Designing an antibody Fv against a Bacteroidota DUF6922 domain-containing protein

The target, a DUF6922 domain-containing protein: MEKNKIWFIHRILEYGLLRDWVFILKKYGIDEIAQIAINLKDLDKKTISLISVLSGVPKENFLCYNTEASNQKHWNLKKVNE

The starting Fv, numbered sequentially along each chain: VH: EVQLVQSGAEVKKPGASVKVSCKASGYTVTDRTMYWVRQAPGQGLEWIGEIIPSYDITNFNEKFKSRATLTVDTSTSTAYLELSSLRSEDTAVYYCARDPRESYWGQGTLVTVSS VL: DIQMTQSPSSLSASVGDRVTITCKASQNVMSLLAWFQQKPGKAPKGLIRSASTLESGVPSRFSGSGSGTDFTLTISSLQPEDFATYYCQQVFSPSSTFGQGTKVEIK

Co-folded model of the target and the binder:
């Protein structure tokens, strides 16, 4: 049961179009989708960003995001130009 | 460059087992789902099963569930299909394929089962 | 198991023709359908994923459409290298299945 849900959410995140995403969002909710997505290794950056925004889970918690984690500390995007 | 290179042709007798290898290069083998397909002479494609390393999930066509085993060896970047209790109708070309996003296929491995 | 039925089983067409191949699923598979091309003696090659998304390096004359149970692969202008057998595959179920194939012959 739990493995079938993990498998299906994973499949939709890999293969689904926007309407398929709407289906799993309604059925499972963003929190459960995010909990599964953080452990996936094959998500693109767009997908990670979208789930991060919707769930509030930081991008840094996603396995796919931190392949080159050492670069993050030197590329702070915050500029003091406000 | 992503490549899937399979082991060479096999000739087996009925009742034996075969283990087909699929060596992956150009990516980390545990980062993607891999599935296996076979094609008997003159026939279409038949899905055997898949292995999803991220969650240690395997799924099988019910026809093969009792005789097929899928494994991945991360130290050699190699996936394996093992099929036991072979019969003449298992004679086919066996393919590994990577899922998803971009489809990559091995070159195929002919397994011949004859007495 | 979800059965995938392709039509036609074979066809003959001329270079430049528009070719349409259909794939019907026995139940709703959403958009989780792929199309493959296979030439004799070769491994299959992916063409379309997610019903309508062209795979990298596939010529733009190939397109896919549909969702649910009815899917179509279209070749807008058949070329000599498009002689092959084409398969659809549903990836909606944990037990994936292929259609029986459509052989395209060029005259």
């Amino acid at each position: 049961m739990e493995k079938n849900k993990i498998w299906f959410i994973h499949r939709i995140l890999e293969y689904g179009l926007l309407r398929d995403w709407v289906f799993i969002l309604k059925k499972y909710g963003i929190d459960e989708i995010a909990q599964i997505a953080i452990n996936l290794k094959d998500l693109d950056k767009k997908t990670i960003s979208l789930i991060s925004v919707l769930s509030g889970v930081p991008k840094e918690n996603f396995l796919c995001y931190n392949t080159e984690a050492s670069n993050q500390k030197h590329w702070n995007l915050k500029k003091v130009n406000e | 460059e992503v490549q899937l290179v399979q082991s060479g042709a096999e000739v087996k007798k009925p009742g034996a087992s075969v283990k087909v290898s699929c060596k992956a290069s150009g990516y980390t083998v545990t980062d993607r789902t891999m599935y296996w397909v076979r094609q008997a002479p003159g026939q279409g494609l038949e899905w055997i099963g898949e292995i999803i390393p991220s969650y240690d999930i395997t799924n099988f066509n019910e026809k093969f569930k009792s005789r097929a085993t899928l494994t991945v060896d991360t130290s050699t970047s190699t996936a394996y299909l093992e099929l036991s209790s072979l019969r003449s109708e298992d004679t086919a070309v066996y393919y590994c394929a990577r899922d998803p996003r971009e489809s990559y296929w091995g070159q195929g491995t002919l397994v011949t089962v004859s007495s | 198991d979800i059965q995938m039925t392709q039509s036609p089983s074979s066809l003959s067409a001329s270079v430049g023709d528009r070719v349409t191949i259909t794939c019907k699923a026995s139940q709703n598979v959403m958009s989780l359908l792929a199309w493959f091309q296979q030439k004799p003696g070769k491994a299959p090659k992916g063409l379309i994923r997610s019903a309508s998304t062209l795979e990298s390096g596939v010529p733009s004359r190939f397109s896919g459409s549909g969702s649910g149970t009815d899917f179509t692969l279209t070749i807008s202008s058949l070329q000599p290298e498009d002689f092959a057998t084409y398969y659809c595959q549903q990836v909606f179920s944990p037990s994936s299945t292929f259609g029986q194939g459509t052989k395209v012959e060029i005259k």

All structures and outcomes here are computed predictions, and none comes from an assay.

1. Problem: Which way does binding move with heavy-chain D31S/Y55F/D99S and light-chain F92K? Solution: Downward, in the prediction, so the starting design remains the parent sequence. Without its hydroxyl, heavy-chain F55 loses a hydrogen bond to the backbone of target I36, and light-chain K92 sets a charged side chain against target F8 in place of a ring. Either may outweigh removing the charge of heavy-chain D99 from beside target E14.

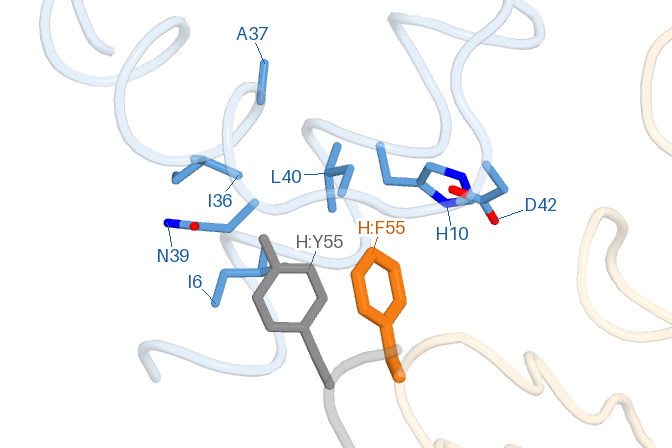
Heavy-chain Y55F near target I6, H10, I36 and L40, with the old side chain gray, the new one orange and target residues blue. Here and below, any dashes link polar atoms that lie close in one sampled model; some don't hold up in repeat predictions, and the text doesn't count them.

2. Problem: Is light-chain L32F/P94E bad news for binding? Solution: Yes, the prediction is very bad news. In the parent sequence, light-chain L32 rests against target I12 and Y15, and light-chain P94 against target W7. The mutant cannot be placed reliably, so crowding by the larger phenylalanine is only a guess.

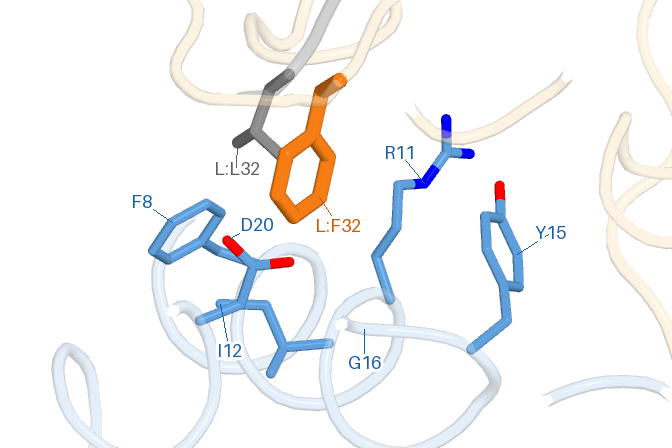
Light-chain L32F with target R11, I12 and Y15.

3. Problem: What should heavy-chain D31H/R32L with light-chain R49T/S93K do to binding strength? Solution: They are expected to weaken it. Heavy-chain L32 gives up the arginine's contact with target D42, and heavy-chain residue 31 moves from target K41 to D42. Losing two complementary charges may be the cost, though heavy-chain Y55 also leaves target I6 and I36.

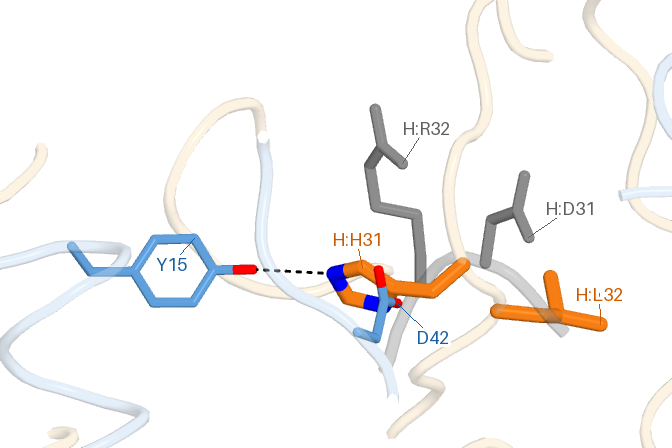
Heavy-chain D31H/R32L near target Y15 and D42, with the old binder laid onto the new pose.

4. Problem: Is complex formation favored or disfavored by heavy-chain D56F with light-chain S31L? Solution: Disfavored, as modelled. Light-chain L31 touches target L17, R19 and D20 but cannot make the serine's hydrogen bond to D20, suggesting that this charged patch prefers a polar partner. Heavy-chain F56 also loses a faint contact with target K3.

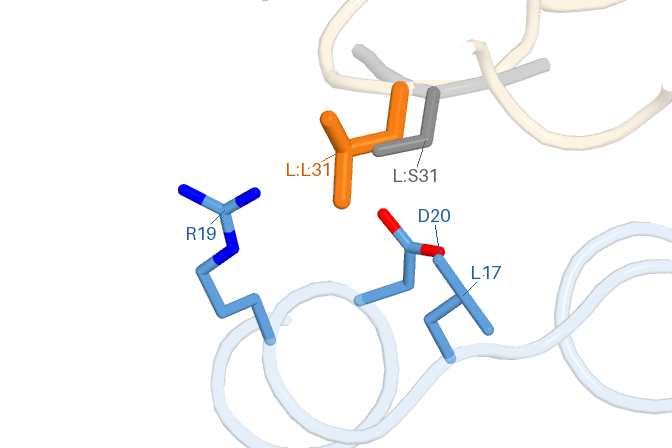
Light-chain S31L beside target L17, R19 and D20.

5. Problem: In which direction does heavy-chain E102R with light-chain M30G take binding? Solution: Upward: predicted binding improves, and this mutant becomes the parent sequence. Light-chain M30 lies against target I12, D20 and F23, whereas glycine only grazes the last two. Meanwhile heavy-chain D56 gains a salt bridge to target K3, and heavy-chain Y55 moves its hydrogen bond from the backbone of target I36 to that of K41. Removing bulk may let the Fv settle better, though heavy-chain R102, which has no stable contact, could help indirectly.

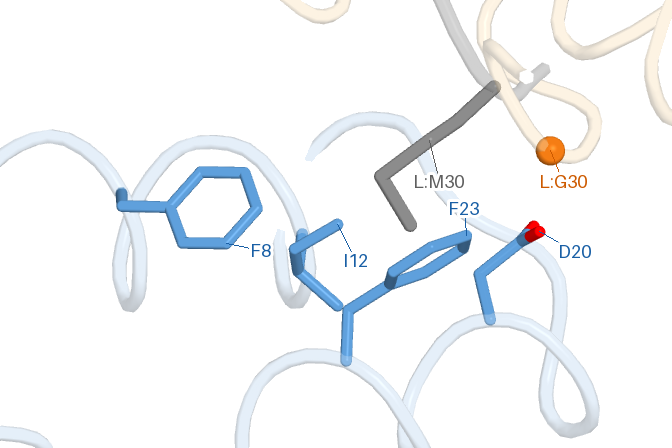
Light-chain M30G near target I12, D20 and F23.

6. Problem: Does heavy-chain P100I/R102E/S103P with light-chain G30M spell trouble? Solution: Yes, computed binding worsens. Both previous changes are reversed: methionine returns to target D20 and F23, and light-chain L32 loses contact with target R11, G16 and D20. The methionine may prop its loop away from the surface. Heavy-chain I100 keeps the proline's contact with target Y15.

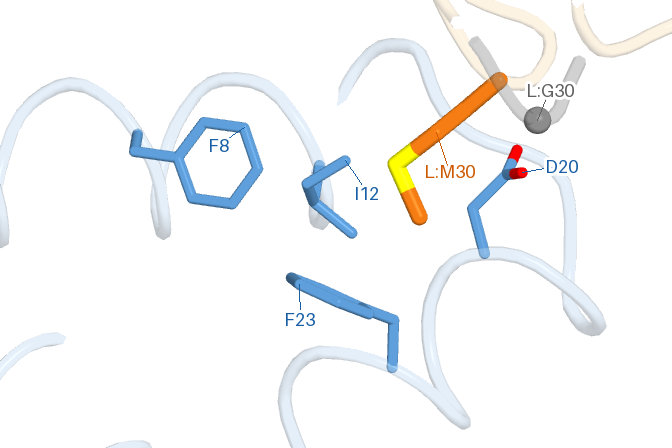
Light-chain G30M near target D20 and F23.

7. Problem: What would you expect from heavy-chain R101F with light-chain L32A? Solution: Much weaker predicted binding, with no dependable model of the complex. Light-chain L32 nestles among target R11, I12, Y15, G16 and D20, a space alanine probably cannot fill. Removing the positive charge of heavy-chain R101 near target E14 and D42 may add to the loss.

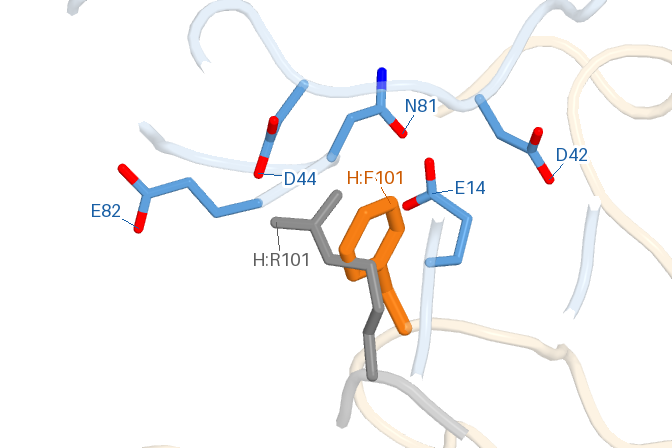
Heavy-chain R101F with target E14, D42 and D44.

8. Problem: Do heavy-chain I52L/S103P and light-chain S31D/L33Y favor or disfavor the complex? Solution: They are predicted to favor it, and all four enter the parent sequence. Light-chain D31 forms a salt bridge with target R19 where serine offers a hydrogen bond, despite the like charge of target D20 nearby. Light-chain Y33 adds a backbone hydrogen bond to target Y15, while heavy-chain L52 leaves target W7 and just brushes H10. No single change can be credited.

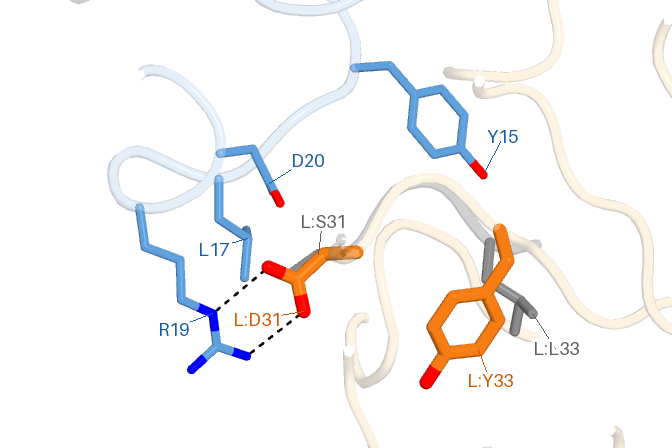
Light-chain S31D/L33Y beside target Y15, R19 and D20.

9. Problem: Does binding go up or down with heavy-chain D99S/R102E and light-chain D31S/Y33L? Solution: The prediction hardly moves, and the parent sequence stays. Light-chain S31 replaces the salt bridge to target R19 with a hydrogen bond, and light-chain L33 keeps the backbone bond to target Y15, which therefore needs no tyrosine. Neither heavy-chain position holds a stable contact. Unless their effects cancel, these four parent side chains seem dispensable.

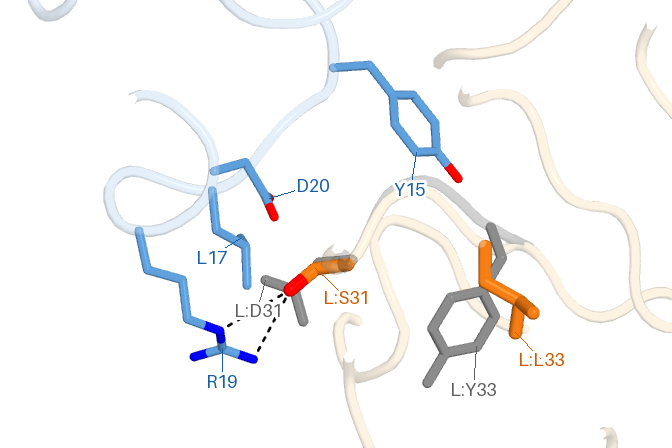
Light-chain D31S/Y33L beside target Y15, R19 and D20.

10. Problem: Is light-chain D31T/S93N good news or bad? Solution: Very bad, for predicted binding. Light-chain T31 hydrogen-bonds to target D20 but loses the salt bridge to R19, while light-chain residue 93 still only skims target W7. Serine does without that bridge in mutant 9, so threonine's branched shape may matter, but the contacts do not explain so large a drop.

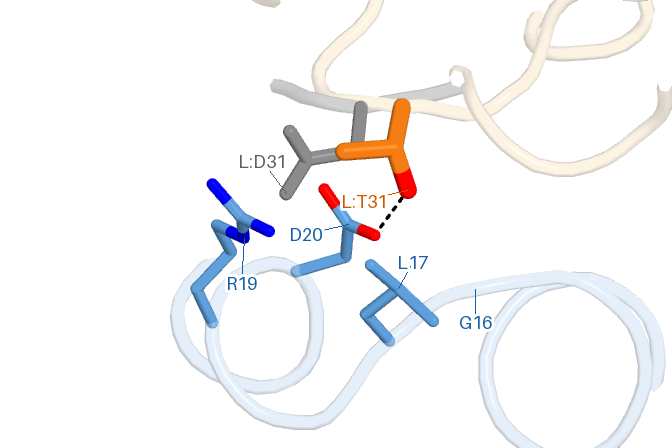
Light-chain D31T near target L17, R19 and D20.

11. Problem: What, if anything, should heavy-chain E50Y/N59Y do to affinity? Solution: It is predicted to weaken greatly, and no trustworthy arrangement emerges. Heavy-chain E50 hydrogen-bonds to target W7 and forms a salt bridge with R11. Tyrosine cannot supply that charge, and two new rings may crowd target W7, which heavy-chain N59 only grazes.

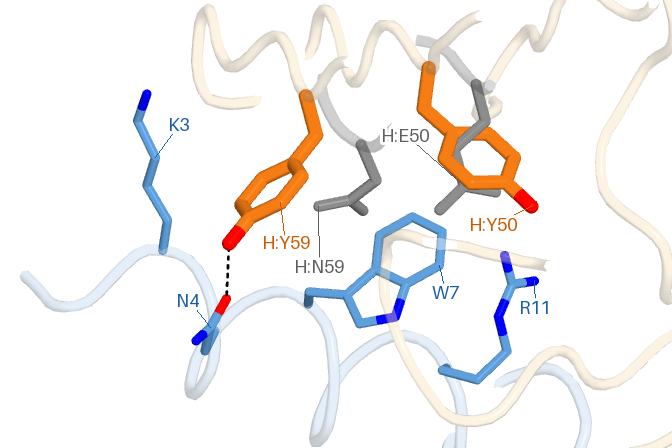
Heavy-chain E50Y/N59Y with target W7 and R11.

12. Problem: Is association favored by heavy-chain Y55V with light-chain S50W/V91W/P94M? Solution: It is strongly disfavored in the prediction, which leaves the docking uncertain. Valine cannot make the hydrogen bonds from heavy-chain Y55 to target D42 and the K41 backbone. Light-chain S50 and V91 both sit against target Y15, where two tryptophans probably lack room, and the light-chain proline on target W7 is replaced too.

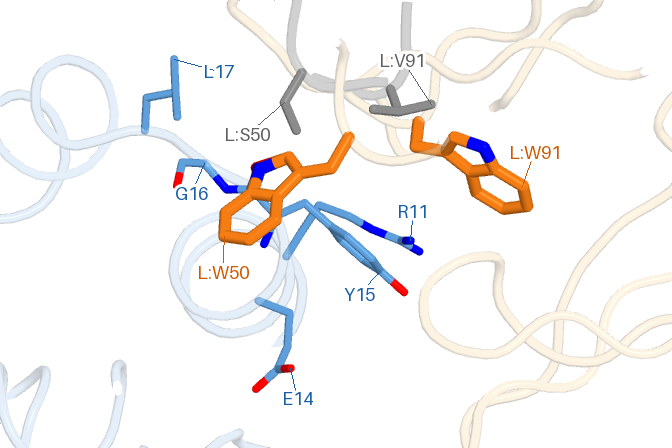
Light-chain S50W/V91W with target R11, Y15 and L17.

13. Problem: Where does binding head with heavy-chain I57W/N59V and light-chain S50I/V91I? Solution: Downward, as computed. Light-chain I50 loses the serine's hydrogen bond to the backbone of target Y15, although light-chain I91 keeps the valine's contacts. Heavy-chain W57 reaches target H10 instead of K3, and the salt bridge from heavy-chain D56 to target K3 disappears. Either polar loss could be responsible.

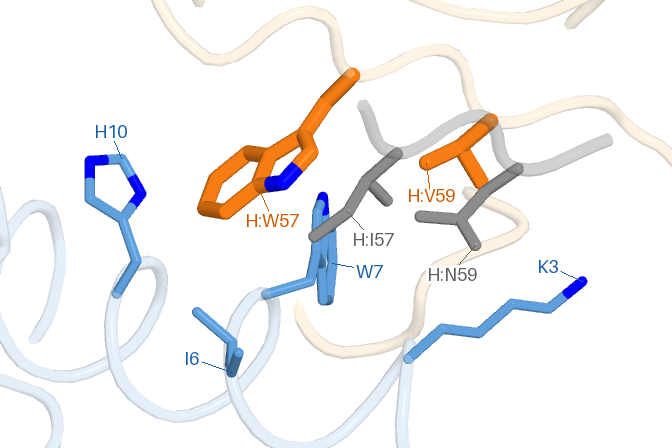
Heavy-chain I57W/N59V near target K3, W7 and H10.

14. Problem: Is heavy-chain D31N with light-chain L32W bad news for the complex? Solution: Yes, predicted binding is far worse, with no credible placement. Heavy-chain D31 scarcely meets target D42, so suspicion falls on the closely surrounded light-chain L32. Phenylalanine, alanine and tryptophan there all accompany large losses, suggesting a fit sized for leucine, though each comes with another change.

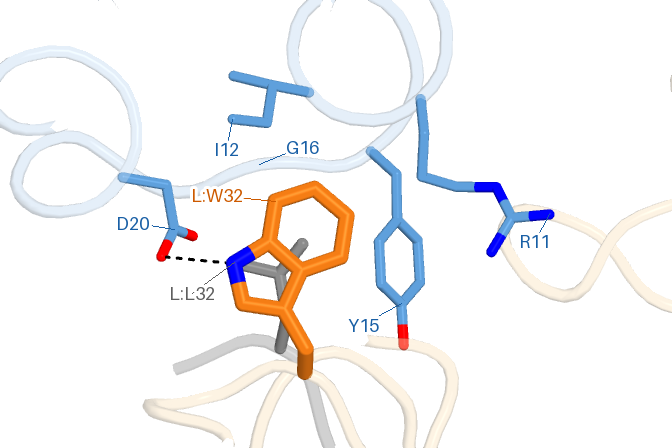
Light-chain L32W with target R11, I12, Y15 and D20.

15. Problem: How should binding strength respond to light-chain G30M/D31S? Solution: It is expected to fall sharply. Methionine again presses on target D20 and F23, the Fv shifts, and salt bridges to target R19 and E14 vanish. Heavy-chain Y55 abandons target K41 and D42 for the I36 backbone. Since light-chain D31S is tolerated in mutant 9, the methionine is the likelier cause.

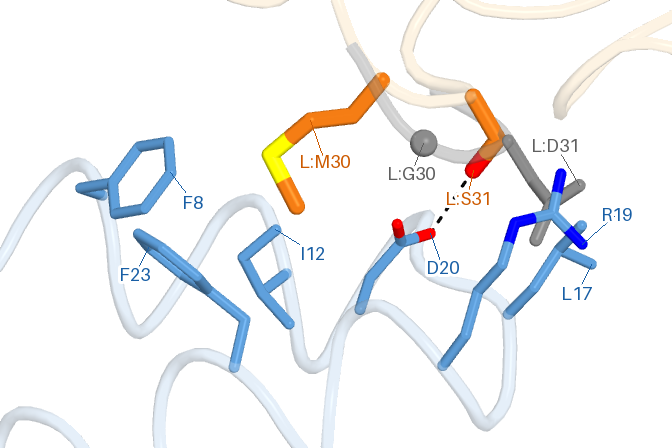
Light-chain G30M/D31S near target R19, D20 and F23.

16. Problem: Is the complex favored or disfavored by heavy-chain S54Y/I57K/P100L with light-chain S93E? Solution: Heavily disfavored, as modelled. Heavy-chain K57 loses the isoleucine's packing on target K3, I6 and W7, and in the shifted complex heavy-chain D56 also lets go of K3. Lysine may be repelled by target K3 and suit its nonpolar neighbors poorly. Added packing by heavy-chain Y54 on target K41 and heavy-chain L100 on target R11 does not rescue the mutant.

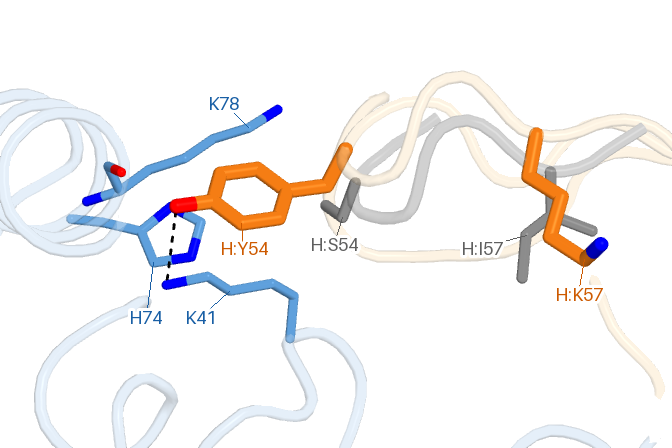
Heavy-chain S54Y/I57K with target K41, H74 and K78, the old binder laid onto the new pose.

17. Problem: Does heavy-chain P100V with light-chain R49Q move binding either way? Solution: Not appreciably in the prediction, so the parent sequence stands. Heavy-chain V100, compact and nonpolar like proline, still rests on target Y15. Light-chain Q49 loses touch with that ring, and heavy-chain R101 loses its salt bridge to target D44, apparently at little cost.

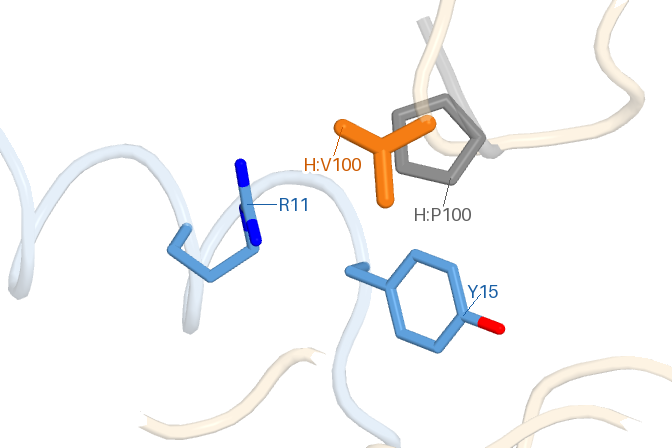
Heavy-chain P100V beside target R11 and Y15.

18. Problem: Is heavy-chain V29I with light-chain P94Q bad news? Solution: Neither bad nor good for predicted binding, and the parent sequence is kept. Light-chain Q94 preserves the contact with target W7 and adds a hydrogen bond to N4, which may merely replace one to water. Heavy-chain residue 29 has no stable contact in either form.

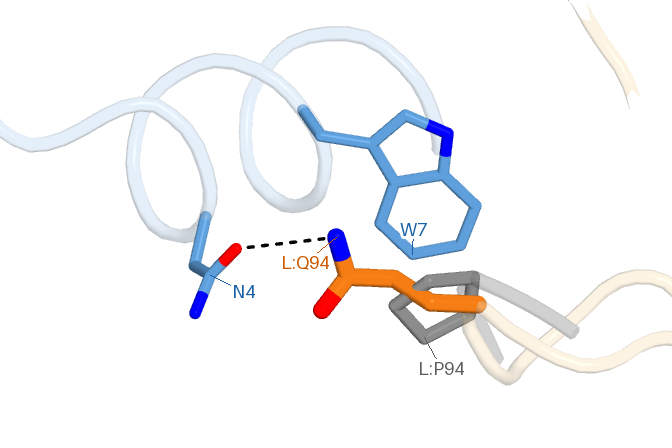
Light-chain P94Q beside target N4 and W7.

The best design is mutant 8, which carries heavy-chain I52L/E102R/S103P and light-chain M30G/S31D/L33Y and is predicted to bind far better than the start, through a confidently modelled interface.

Its sequence: VH: EVQLVQSGAEVKKPGASVKVSCKASGYTVTDRTMYWVRQAPGQGLEWIGEILPSYDITNFNEKFKSRATLTVDTSTSTAYLELSSLRSEDTAVYYCARDPRRPYWGQGTLVTVSS VL: DIQMTQSPSSLSASVGDRVTITCKASQNVGDLYAWFQQKPGKAPKGLIRSASTLESGVPSRFSGSGSGTDFTLTISSLQPEDFATYYCQQVFSPSSTFGQGTKVEIK

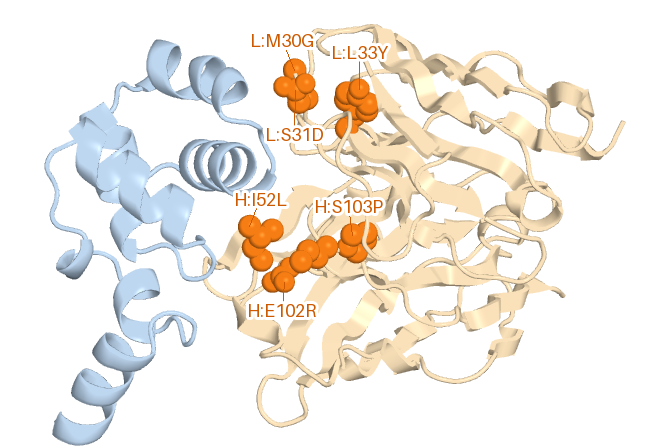
The final complex, with the target pale blue, the binder pale orange and side chains that differ from the start as orange spheres.

What does this target want from a binder? On the light-chain side, the predictions favor glycine at 30, aspartate or serine at 31 facing target R19 and D20, and leucine at 32 against target I12 and Y15. They also favor compact light-chain S50 and V91 around target Y15, and aromatic light-chain F92 on target F8 and F23.

On the heavy-chain side, they favor acids at 50 and 56 to pair with target R11 and K3, tyrosine at 55 to hydrogen-bond with target K41 and D42, and isoleucine at 57 on target I6 and W7. Heavy-chain 100 appears to accept valine, and light-chain 49 and 94 glutamine.

The predictions discourage methionine at light-chain 30, leucine or threonine at 31, resizing 32 and bulk at 50, along with removing the heavy-chain acids at 50 and 56 or placing lysine at 57. Because every mutant combines changes, each of these preferences remains an inference.